# Exploring a nanobody against a bacterial DUF2493 domain-containing protein

The target is a bacterial DUF2493 domain-containing protein: MRILITGATTWHDDEAIRRELSKLGRAGTVVTGDTPGIDALAISVARELGFEVVPMKKNRADYRAFPGEGWKGLNVRMLETGVDLVLAFHADFDTPGCARGTRHAVELAQSAGIEVRVCRS

The starting nanobody, numbered sequentially along its chain: QWQLVESGGGLVQAGGSLRLSCTASGFPISRYSLGWYRQTAGNEREWVAFIDRSGSTDYADSVKGRFTISRDNAKNTVYLQMNSLKPEDTAVYYCAAGLIIDKYLIDLIRYWGQGTPVTVSS

A model of the two together, with the target as the first chain:
Amino acid sequence: MRILITGATTWHDDEAIRRELSKLGRAGTVVTGDTPGIDALAISVARELGFEVVPMKKNRADYRAFPGEGWKGLNVRMLETGVDLVLAFHADFDTPGCARGTRHAVELAQSAGIEVRVCRS
Amino acid sequence: QWQLVESGGGLVQAGGSLRLSCTASGFPISRYSLGWYRQTAGNEREWVAFIDRSGSTDYADSVKGRFTISRDNAKNTVYLQMNSLKPEDTAVYYCAAGLIIDKYLIDLIRYWGQGTPVTVSS
């Protein structure tokens, strides 16, 4: 099972991450970006729980596909690793104009038929 | 290990037909969009045909009406039926798979086959 964890760069609640990963009932692979907040916490918590962790960074292909918006290319490439589930952590997910990166990943996943769970708190 | 393997290429006279196959192993294509691309020597890979998970298709203008993409999820295989072949169709043909594949996102495609050569003689 391959899980994309995404969310706010200001996310600080590692217990929420632990809770949601523990619900899966078995270890697997966690894919993340390489930003502070959600990605850094997800790496730590996932390793603690025995998950393999695959942190990913933006690259030149991302910027070729999305000039000026390489973060969109990274979201595509993370999902394209064969993601089965997206766990999104963002308090402001429902606020218009907020959570641009997280919303992009969630909407792509939904369009591809990938299960999404959003944790707002 | 995830793998895509193309077959069915070869030499054919202009006006002839070929059917290419691309079989996946290590993952079920039912969750994936599939595409065919082709490349001639010294040029970039170009999109030919696309089929999504629902079976909806799209084609490059140069092949519309002559080529048909189809999928068989039970056999884990995507096909390209190529009719009324022209010398301009001579290329190495590649299949590709993606969750979010799009003809405009070729640089982000992770899973490619190794290619099957097609030669159309005049």

All structures and binding outcomes here are computed predictions, not measurements.

## Round 1

What does I to F at position 100 do? In the nanobody's CDR3 loop, I100 touches target E80 and L108, and its backbone hydrogen-bonds to E80.

The change is predicted to strengthen binding, and this design becomes the reference, the best so far and the basis for further changes. F100 keeps those contacts and adds target V76, L79 and A112, while binder L99 also reaches A112. The larger ring probably fills this hydrophobic patch better.

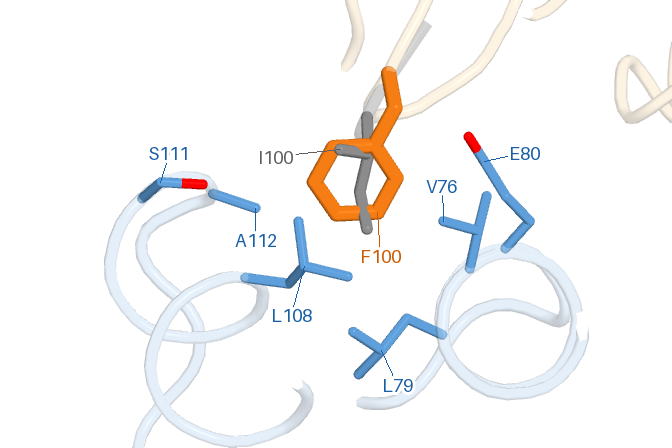
I to F at position 100, with the old side chain gray, the new one orange, and target residues including V76, L79, E80 and A112 blue. Dashes in these pictures mark polar contacts in a single prediction; some don't hold up in repeat predictions, and the text doesn't count them.

## Round 2

How do G to R at position 98 and L to S at position 108 fare together? In CDR3, G98 grazes target E80, while binder L108 rests against target A61, A65, F66, V76 and R77.

The calculation strongly disfavors the pair and finds no reliable pose, so the reference stays. Serine may strip away hydrophobic contact, or arginine may crowd the loop.

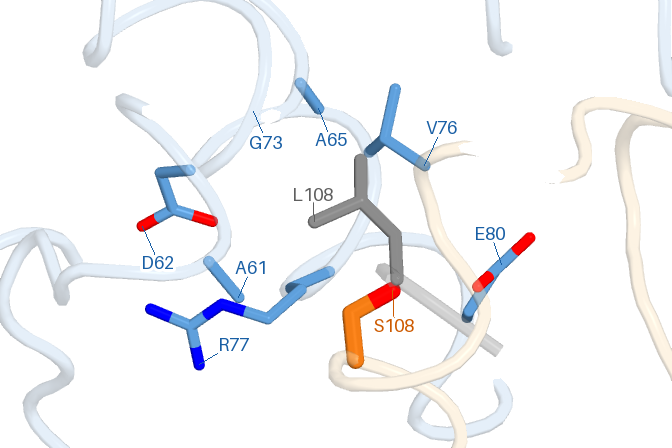
L to S at position 108, near target A61, A65, V76 and R77.

## Round 3

What follows from L to Y at position 99? This CDR3 leucine contacts target L79, E80 and A112, with a backbone hydrogen bond to E80.

Tyrosine is favored by the calculation and joins the reference. It retains the bond and the L79 and A112 contacts, reaches target G82 and I114, and hydrogen-bonds to the backbone of V83. Binder W2 now meets target G82, and binder Y111 bonds to the backbone of target T81. A ring with a polar tip seems to suit this junction of helix and loop.

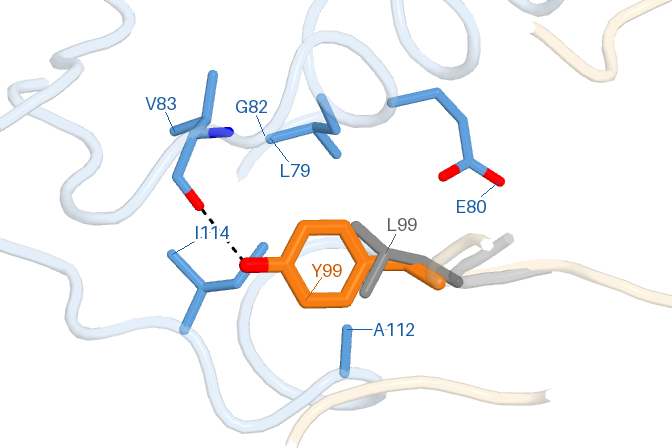
L to Y at position 99, among target L79, G82, V83 and I114.

## Round 4

What about L to F at position 105 with L to I at position 108? In CDR3, L105 touches target F66, and binder L108 covers target A61, A65, F66, V76 and R77.

Together they are predicted to weaken binding greatly, and neither is kept. No trustworthy complex emerges. Both positions remain hydrophobic, suggesting a problem of shape, though either change could be responsible.

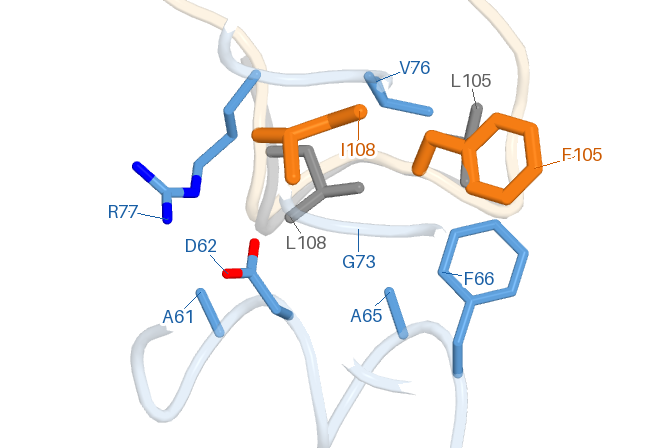
L to F at position 105 and L to I at position 108, laid onto the earlier pose beside target A65, F66 and V76.

## Round 5

How does R to K at position 31 affect things? This CDR1 arginine forms a salt bridge with target D84.

Predicted binding is essentially unchanged, and the reference keeps arginine. Lysine preserves the positive charge but only brushes D84, so the bridge may contribute little.

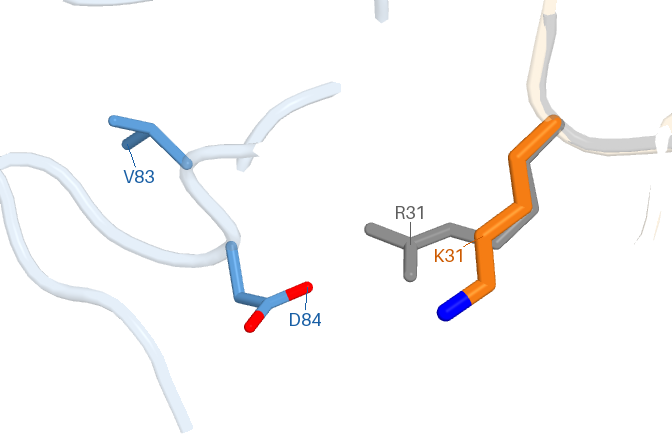
R to K at position 31, beside target V83 and D84.

## Round 6

What comes of Y to F at position 32 plus R to A at position 110? Y32 in CDR1 skims target G82, and R110 in CDR3 leans on target T81.

The calculation favors the pair, and both enter the reference. F32 makes no lasting target contact, A110 sits against target E80, and binder Y111 gains packing against target T81. Removing the long arginine may let its neighbor settle, but neither change is tested alone.

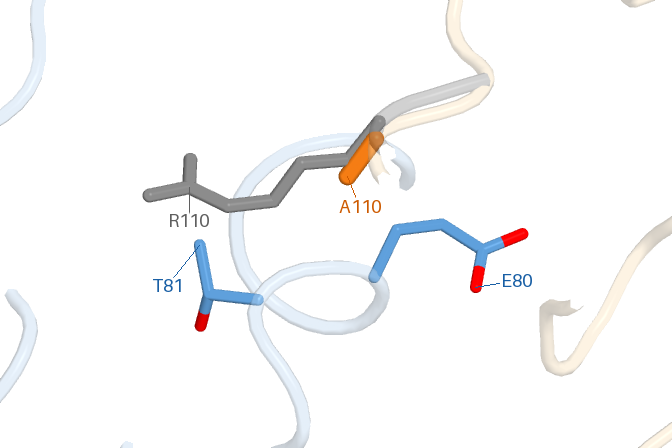
R to A at position 110, beside target E80 and T81.

## Round 7

What happens with F to I at position 100, restoring the starting residue? The ring currently contacts target L79, E80, L108 and A112.

The reversal is predicted to weaken binding sharply, so F100 stays. Isoleucine keeps the backbone bond to target E80 and touches V76, L79 and A112, but loses target L108. Nearby contacts shift: binder I101 engages target E80, while binder R53 releases target A112. The ring may help seat the surrounding interface as well as fill its own site.

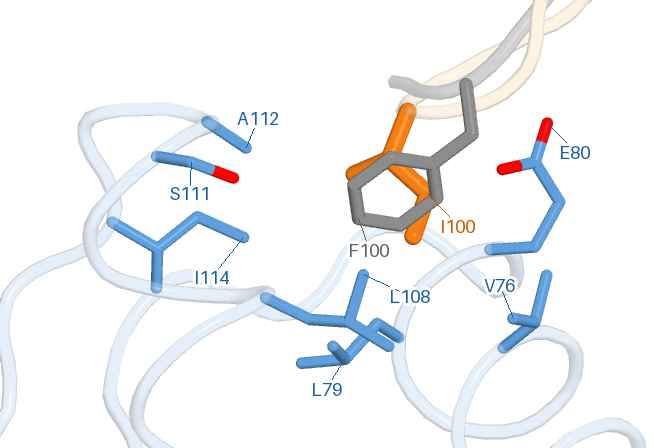
F to I at position 100, among target V76, L79, L108 and A112.

## Round 8

How do R to Q at position 53 and L to F at position 108 combine? R53 in CDR2 hydrogen-bonds to the backbone of target S111 and A112, while binder L108 contacts target A61, A65, V76 and R77.

This variant is heavily disfavored by the calculation and is set aside. Its placement is uncertain. Glutamine might lose arginine's bonds, or phenylalanine might be too bulky for leucine's site.

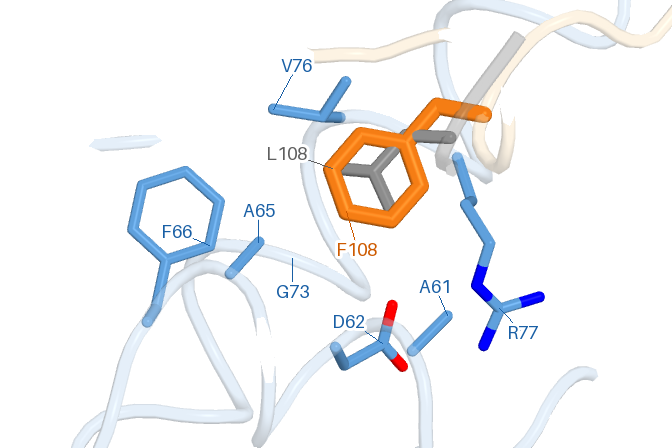
L to F at position 108, facing target A61, A65, V76 and R77.

## Round 9

What if R to K at position 31 comes with S to N at position 33? In CDR1, R31 pairs with target D84, while S33 has no consistent target partner.

Binding is predicted to weaken, leaving the reference in place. Neither new residue holds a target contact, and binder Y99 loses its packing against target E80. Lysine alone is neutral in round 5, which points toward asparagine or the combination, although the reference has since changed.

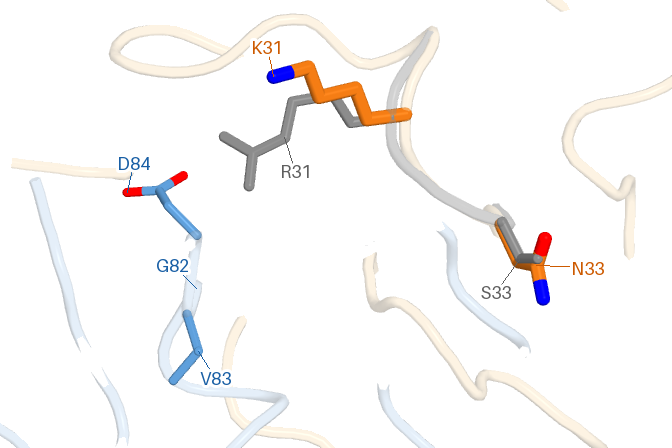
R to K at position 31 and S to N at position 33, with target G82, V83 and D84.

## Round 10

What is the effect of D to E at position 107? This CDR3 aspartate makes a salt bridge with target R64.

The calculation shows no clear preference, so D107 remains. Glutamate keeps the bridge and reaches target A61. Binder L105 moves from target F66 to R64, while binder Y104 picks up target F66 and V76. The longer acid appears to be accommodated through a roughly even trade of contacts.

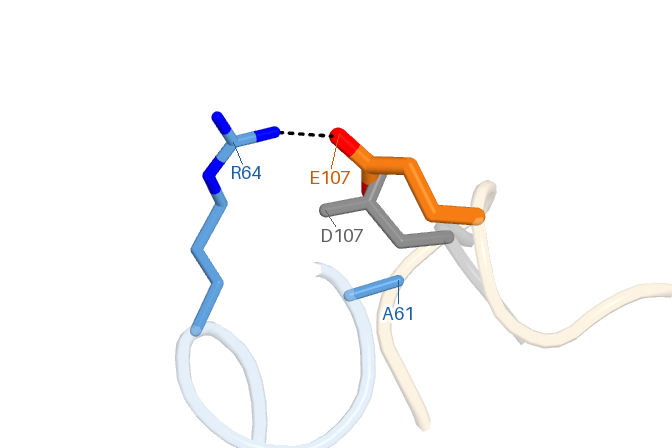
D to E at position 107, beside target A61 and R64.

## Round 11

How does Y to F at position 99 play out? Y99 lies against target L79, E80, G82, A112 and I114, with hydrogen bonds to E80 and the V83 backbone.

Phenylalanine is disfavored by the calculation and is not adopted. It preserves every contact except the bond to V83. Since the residues differ only by a hydroxyl, that bond probably explains tyrosine's advantage.

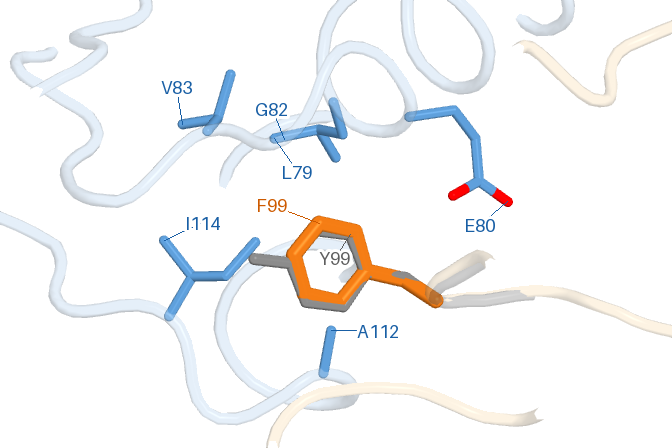
Y to F at position 99, among target E80, G82, V83 and I114.

## Round 12

Where does Y to G at position 111 lead? This CDR3 tyrosine rests on target T81 and hydrogen-bonds to its backbone.

The change is predicted to weaken binding severely, and the reference retains Y111. The variant cannot be placed reliably. Glycine removes both ring and hydroxyl, and its flexibility may also loosen the loop.

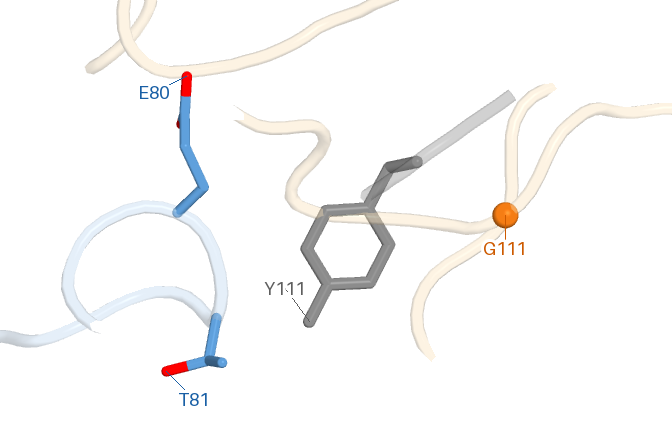
Y to G at position 111, laid onto the earlier pose near target E80 and T81.

## Round 13

What does F to V at position 100 bring? F100 touches target L79, E80, L108 and A112, and its backbone bonds to E80.

The calculation disfavors valine by a wide margin, so the reference holds. No dependable pose is found. Like isoleucine, valine branches near the backbone and probably lacks the reach to cover this patch.

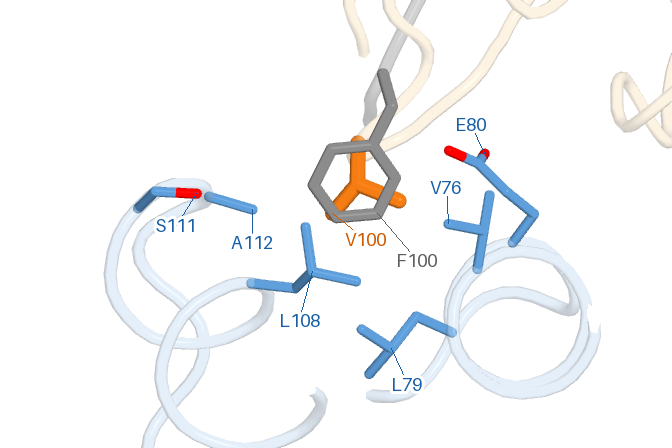
F to V at position 100, among target L79, E80, L108 and A112.

## Round 14

How does L to V at position 108 fare alone? The binder's leucine spans the target's helical residues A61, A65, V76 and R77.

Valine is predicted to weaken binding greatly and is dropped. It still meets V76 and R77 but loses both alanines, although binder D107 now touches target A61. Leucine's extra length seems necessary to bridge the site.

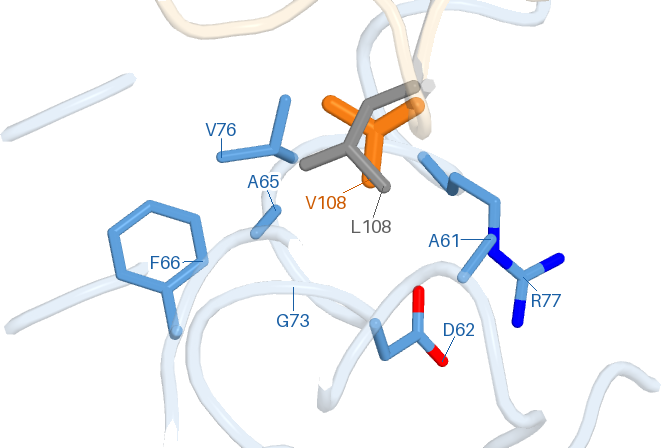
L to V at position 108, with target A61, A65, V76 and R77.

## Round 15

What results from Y to N at position 99 with L to G at position 108? Binder Y99 contacts target L79, E80, G82, V83, A112 and I114, while binder L108 contacts target A61, A65, V76 and R77.

The pair is strongly disfavored by the calculation, and the reference stands. No convincing bound arrangement appears. Both changes remove nonpolar surface, a likely cause, but their shares cannot be separated.

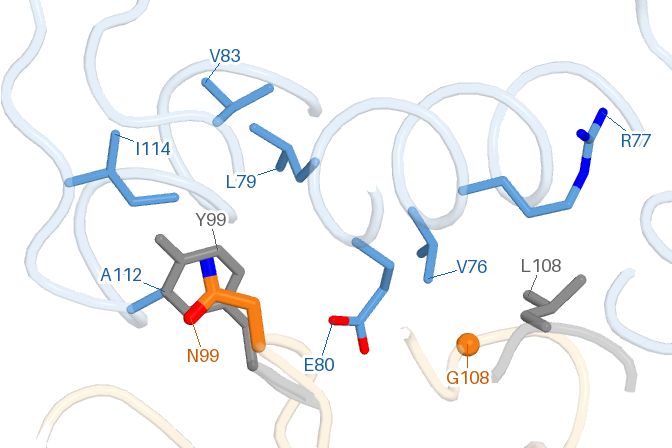
Y to N at position 99 and L to G at position 108, laid onto the earlier pose near target V76, R77, L79 and V83.

## What does this target want from a binder?

The best design comes from round 6 and is predicted to bind far more strongly than the start. It carries Y to F at position 32, L to Y at position 99, I to F at position 100 and R to A at position 110.

Its sequence: QWQLVESGGGLVQAGGSLRLSCTASGFPISRFSLGWYRQTAGNEREWVAFIDRSGSTDYADSVKGRFTISRDNAKNTVYLQMNSLKPEDTAVYYCAAGYFIDKYLIDLIAYWGQGTPVTVSS

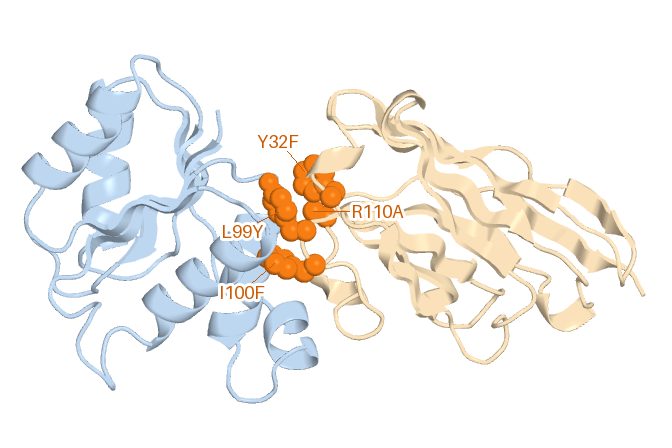
The whole final complex, with the target pale blue, the binder pale orange and side chains that differ from the start as orange spheres.

The predictions favor an interface carried by CDR3. They prefer phenylalanine at position 100 against target L79, L108 and A112, and leucine at binder position 108 across target A61, A65, V76 and R77. Tyrosines at positions 99 and 111 combine packing with hydrogen bonds to the target backbone at V83 and T81, respectively. Binder F32 and A110 are favored as a pair.

The salt-bridging positions look more tolerant: single changes that keep position 31 positive or position 107 negative leave predicted binding about level. Binder R53 and L105 also make contacts, but their individual importance is untested.

The predictions argue against shrinking binder positions 100, 108 or 111, or removing the hydroxyl at 99. Every variant replacing binder L108 is strongly disfavored, though only valine is tried alone. Hydrophobic character appears insufficient here unless the side chain's length and shape also fit.